Substitutions in a minibinder against TsaE

The target is the tRNA threonylcarbamoyladenosine biosynthesis protein TsaE from Gammaproteobacteria.

Target sequence: MEELIGEKETEDKAKNFASLIKGFKNSLLINLIGNLGAGKTTFVRGLIQELGFDEFVKSPTFTIVESYESDNLKVFHFDLYRIEDDRELQAIGVEDYLTEENAITLVEWPEKSKRYFNNPDYIIELNHCDNDEKRLINIIKDLRQ

Starting binder sequence: QEESEEEKERRRLRRLAQQKLRKYRYKLEEREDYSEKDEEALRKVYLQIVAIFLNSEVKEFEEKFEELFKEFEEFLQ

Backbone model:
């Protein structure tokens, strides 16, 4: 576990992680676990910025998915906080996103879906510490056989 | 086996609908008076898109999306 103080350190950690995953996998699934205010969207922002996108990153809590696309890379940011049924994901074509080549899929609140996002390549765990500005992060690589 | 023409059309229209939702979100978020009402309106459009995909035939999608987006764009004015 690693301590992060303030949003800047969370963003910097995400940028280092982005550099680690850059340029190799054609498709990655990254699940973000943590309570409200744990820094999940801040981490996603840093990651998307380091991957070369300068758009303002806000969690798509009401519209479920946001896309960031270039000629060489696609990034899909999901927020499942308000999902009531996996049929919502089915209707917007979640399987198309998950099978897209040269794509990184980032999922906040993956536990809200029973059917999708079950085999992530990475799990980012963020936890609130007693200090208002402090967070704990753990990055788990899922080595499936 | 190759993807059917219907499946290709569904995928195309899903992407267009998501592009429209992204555009609406940005337009709403640029407003100085952006509020919970705007977020609720955006979610209603999202749920109507979901309903179209779940309950309609592919050949009906364009007409139903046209009606939905036209109505919402007037609301955005």
């Amino acid at each position: 576990m690693e301590e992060l103080i303030g949003e800047k350190e969370t963003e910097d950690k995400a940028k280092n992680f982005a550099s680690l995953i850059k340029g190799f996998k054609n498709s990655l699934l990254i699940n973000l676990i943590g309570n409200l205010g744990a820094g999940k969207t801040t981490f996603v922002r840093g990651l998307i910025q380091e991957l070369g996108f300068d758009e303002f990153v806000k969690s798509p809590t009401f519209t479920i998915v946001e896309s960031y696309e270039s000629d060489n890379l696609k990034v899909f940011h999901f927020d499942l906080y308000r999902i009531e049924d996996d049929r919502e994901l089915q209707a917007i074509g979640v399987e198309d996103y998950l099978t897209e080549e040269n794509a990184i899929t980032l999922v906040e609140w993956p536990e809200k879906s029973k059917r999708y996002f079950n085999n992530p390549d990475y799990i980012i765990e963020l936890n609130h510490c007693d200090n208002d500005e402090k967070r704990l992060i753990n990055i788990i690589k899922d080595l499936r056989q | 086996q190759e993807e059917s023409e219907e499946e290709k059309e569904r995928r195309r229209l899903r992407r267009l609908a998501q592009q429209k939702l992204r555009k609406y979100r940005y337009k709403l978020e640029e407003r100085e008076d952006y509020s919970e009402k705007d977020e609720e309106a955006l979610r209603k459009v999202y749920l109507q898109i979901v309903a179209i995909f779940l309950n309609s035939e592919v050949k009906e999608f364009e007409e139903k999306f046209e009606e939905l987006f036209k109505e919402f764009e007037e609301f955005l004015q």

The structures and outcomes here are all model predictions, untested by experiment.

The first mutant is R15V, and its predicted binding is on par with that of the starting design. R15, on the binder's first helix, forms a salt bridge with target E100, whereas valine makes no lasting contact. That bridge seems dispensable in this setting, and the starting design remains the incumbent.

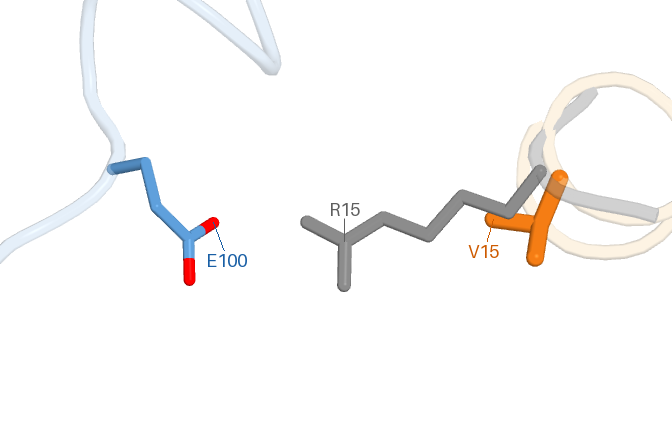
R15V beside target E100, with the old side chain gray, the new one orange and target residues blue. The close-ups each come from a single predicted structure, whose polar contacts are dashed; only those that persist from model to model count as bonds in the text.

Q18M makes no real difference to predicted binding. This first-helix glutamine only grazes target T63, V65, I92 and Y97. Methionine settles against I92, but binder R14 loses its hydrogen bond to the backbone of target A91, so gain and loss may cancel. The incumbent stays.

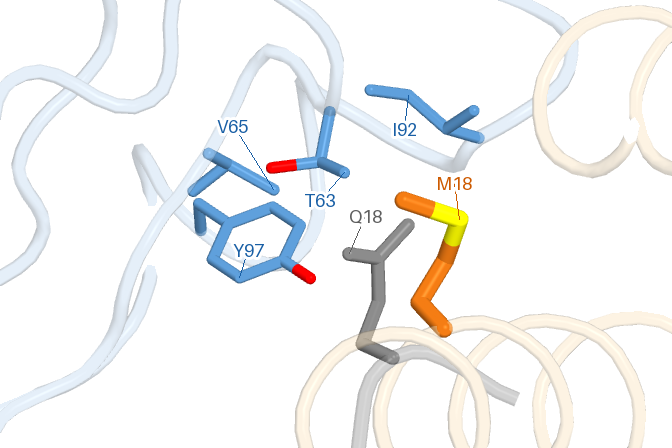
Q18M with target T63, V65, I92 and Y97.

When Y26M is introduced, predicted binding declines. The tyrosine, further along the first helix, only brushes target E66, yet with methionine the complex cannot be modelled with confidence. So faint a contact does not explain the loss, and the substitution is dropped.

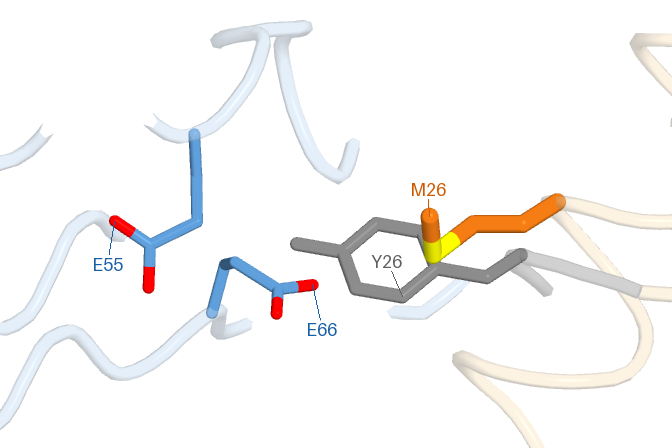
Y26M with target E55 and E66.

For Y46F, on the second helix, the computed verdict is no appreciable change. Phenylalanine keeps the tyrosine's packing against target I64, E88 and I92 but gives up the hydrogen bond to E88, while binder Q18 gains contact with I92. The hydroxyl appears expendable, but the incumbent stands.

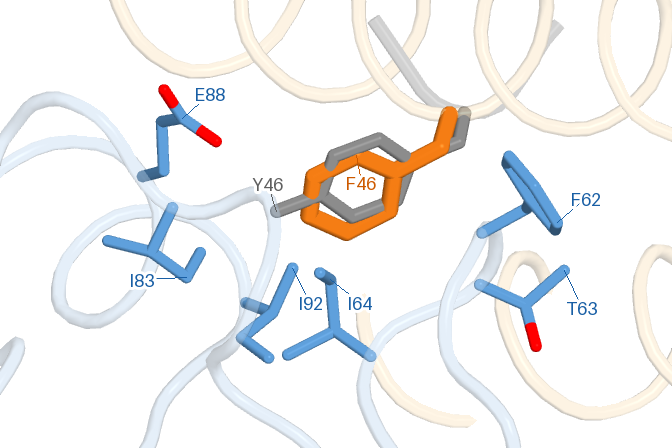
Y46F with target I64, E88 and I92.

I read R22Q as a gain in predicted binding. The first-helix arginine forms salt bridges with target E55 and E66. Glutamine trades these for a hydrogen bond to E66, still lying against that residue and bonding to the S67 backbone. Binder R15 gains a bridge to target E69 and binder Q18 meets target V65, though binder R14 loses its bond to target A91. A shorter polar side chain may seat the helix better along this strand. R22Q becomes the incumbent.

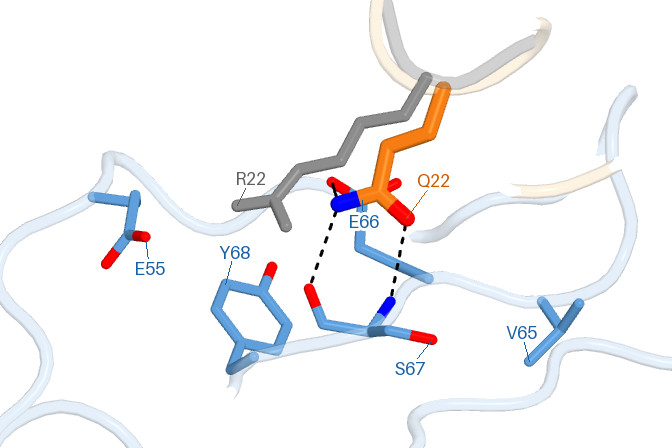
R22Q with target E55, E66 and S67.

The E39I mutant is predicted to bind far more weakly than the incumbent. E39, on the second helix, rests against F62 in a target loop, and isoleucine leaves no reliable model of the complex. A hydrophobe might seem a natural partner for that ring, but branching near the backbone may fit poorly. Glutamate stays.

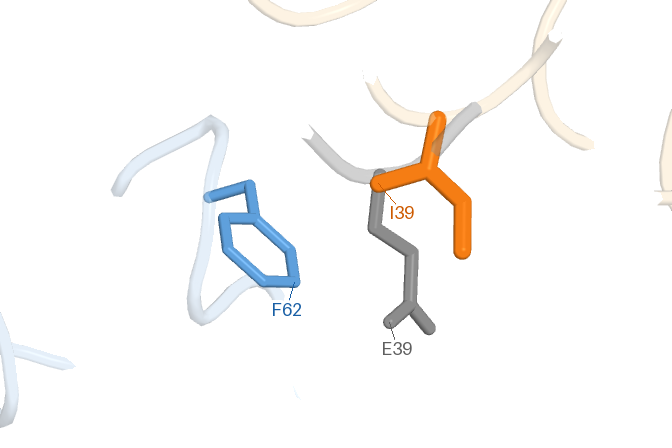
E39I beside target F62.

Y34L makes predicted binding weaker and is set aside. In the loop between the binder's helices, Y34 just skims target K58, and leucine has no persistent contact. Binder Q22 also loses its hydrogen bond to target E66, and binder R43 its contact with target F62, suggesting that the tyrosine helps position both helices.

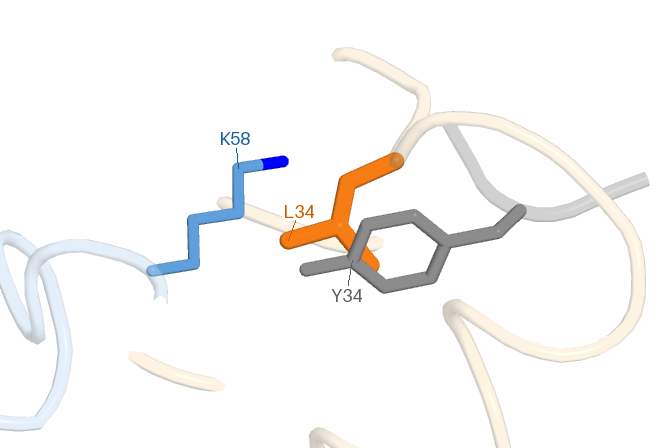
Y34L beside target K58.

When Y46F is introduced alongside Q22, predicted binding improves. Here the tyrosine touches target T63, I64 and E88 and hydrogen-bonds to E88. Phenylalanine contacts I64, E88 and I92, while binder L42 now reaches target T63 and binder L47 reaches target E88. Shedding the hydroxyl may let the second helix sit more snugly, a benefit that evidently depends on the background. This mutant is the new incumbent.

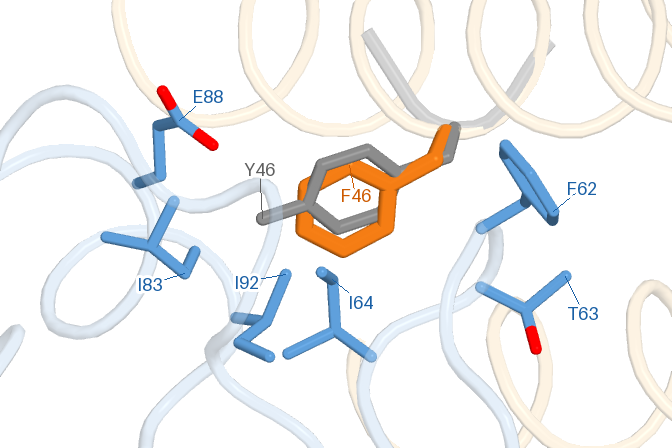
Y46F with target T63, I64, E88 and I92.

For R15V on this incumbent, the computed verdict is weaker binding. The arginine now bridges target E69 as well as E100 and leans on Y97, and valine replaces none of this. A substitution that was harmless earlier presumably costs more because the arginine now does more. R15 is retained.

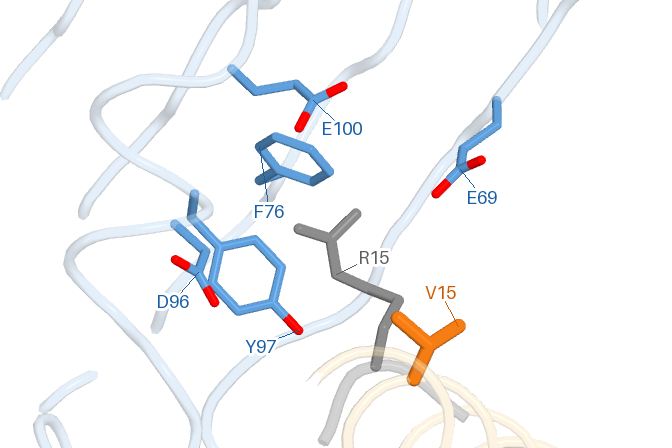
R15V with target E69, Y97 and E100.

I take R14L to be a large loss in predicted binding. From the first helix, R14 lies across target I92 and G93, hydrogen-bonds to the A91 backbone and forms a salt bridge with D96. Leucine could supply nonpolar surface but neither polar interaction, which may be why no convincing complex emerges. The arginine stays.

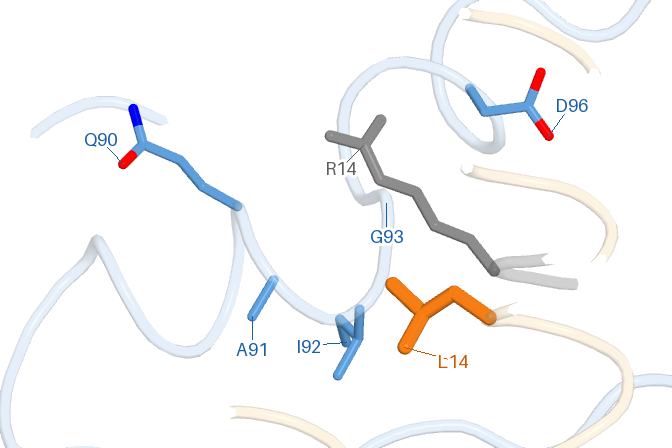
R14L with target A91, I92, G93 and D96.

The V50W mutant's predicted binding falls far below the incumbent's. V50, on the second helix, fits against E88 and A91 of a target helix. With tryptophan the binder cannot be placed confidently, probably because there is no room for an indole where the helices meet. Valine is kept.

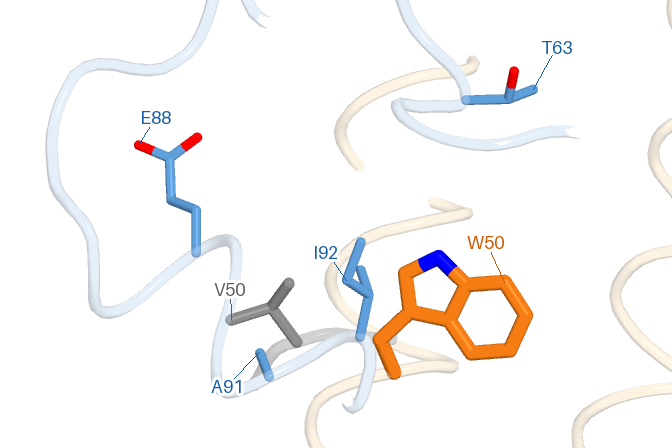
V50W with target E88 and A91.

L42I makes predicted binding much weaker and is rejected. The second-helix leucine sits against target T63, whereas isoleucine only grazes F62 and T63. Binder R43 and L47 also lose their packing with target R82 and E88, respectively. The two side chains are isomers, so shape is the likely issue: moving the branch toward the backbone seems to unsettle this stretch of helix.

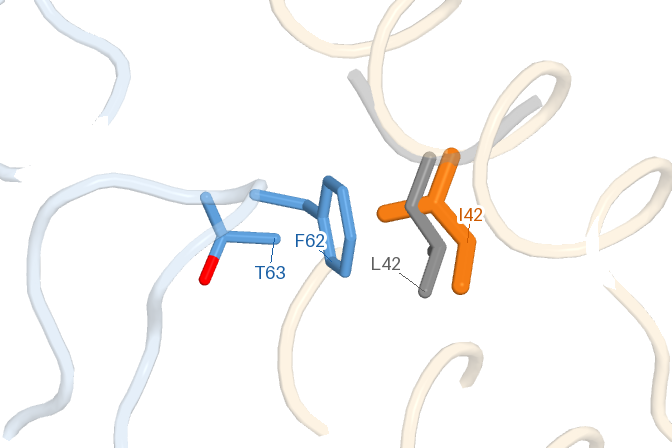
L42I with target F62 and T63.

When Q22M is introduced, predicted binding drops sharply. Methionine touches target T63 and E66 but cannot reproduce glutamine's hydrogen bonds to E66 and the S67 backbone, and binder R15 slips off target Y97. Both arginine and glutamine bond to that backbone, so I infer that this site needs a polar tip. Q22 remains.

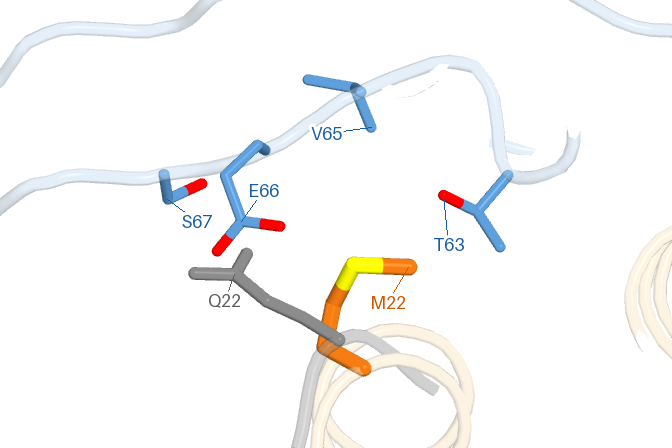
Q22M with target T63, E66 and S67.

For L47V, the computed verdict is much weaker binding. The second-helix leucine reaches target E88, while valine makes no sustained contact, and binder R43 no longer lies against target R82. Valine is shorter and less comfortable in a helix, and either property could contribute. The incumbent is unchanged.

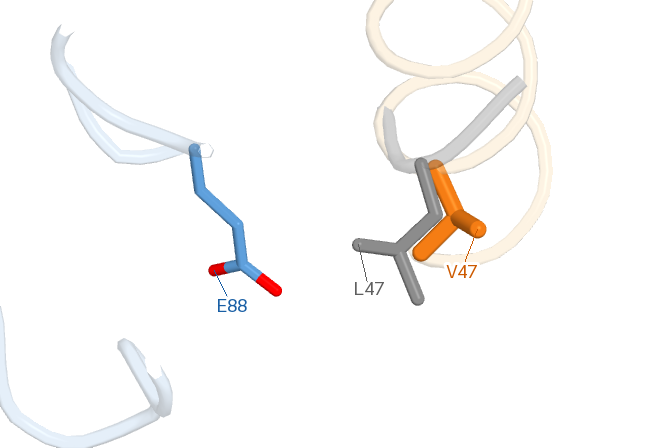
L47V beside target E88.

I read Q18M, in the background of Q22 and F46, as a gain in predicted binding. Glutamine now contacts target V65 and I92, and methionine only I92. A nonpolar side chain plausibly suits that hydrophobic neighbor, although the contacts do not explain why it helps now when it was neutral before. The mutant becomes the incumbent.

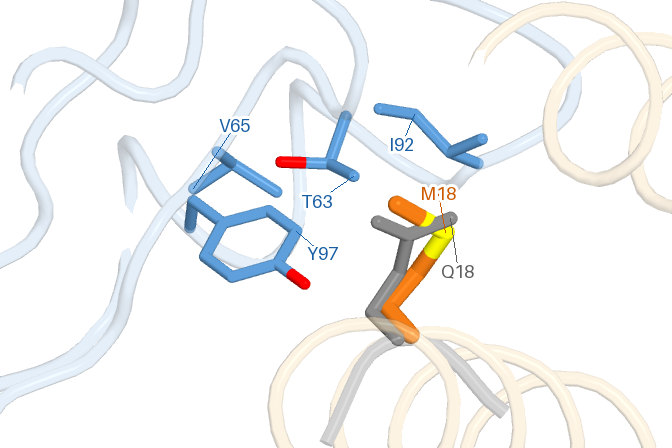
Q18M with target V65 and I92.

The R43H mutant is predicted to bind more strongly than the incumbent. The second-helix arginine lies against target F62 and R82, bonds to the R82 backbone and bridges to E88. Histidine keeps the packing but gives up both polar links, bonding instead to the F62 backbone. Binder L47 loses touch with target E88, while binder R25 gains contact with target K58 and hydrogen bonds to the K58 and S59 backbones. A compact, largely neutral ring may fit this loop better, particularly beside the positive R82. The substitution is kept.

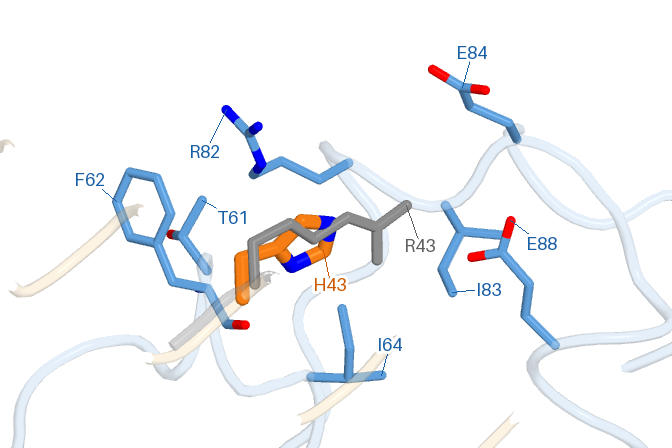
R43H with target F62, R82 and E88.

The best design overall is Q18M+R22Q+R43H+Y46F. It is predicted to bind far better than the starting design, and its interface is modelled with confidence.

Final binder sequence: QEESEEEKERRRLRRLAMQKLQKYRYKLEEREDYSEKDEEALHKVFLQIVAIFLNSEVKEFEEKFEELFKEFEEFLQ

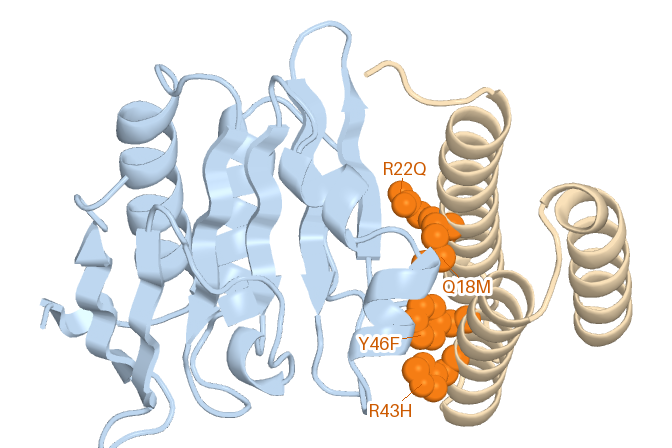
The whole final complex, with the target pale blue, the binder pale orange and side chains that differ from the start as orange spheres.

On the binder's first helix, the predictions favor arginines at 14 and 15, facing target D96 and E100, methionine at 18 against target I92, and glutamine at 22, bonding to the backbone of target S67. Binder R11, R25 and Y26 add polar links to target D96 and E66. On the second helix, they favor E39 and H43 against target F62, leucine at 42 against target T63, and phenylalanine at 46 among target I64, I83, E88 and I92. Binder V50, F53 and L54 cover target A91, with position 50 apparently needing to stay small.

The predictions argue against hydrophobic replacements at binder positions 14, 22 and 39, and at 15 once its arginine is fully engaged. They also disfavor a bulky ring at 50, beta-branched substitutes for the leucines at 42 and 47, and the aliphatic replacements tried for Y26 and Y34, even though those tyrosines initially make only faint contact. Salt bridges are not always worth keeping: at 22 and 43, the predictions prefer a shorter polar side chain that can still hydrogen-bond to the target's backbone.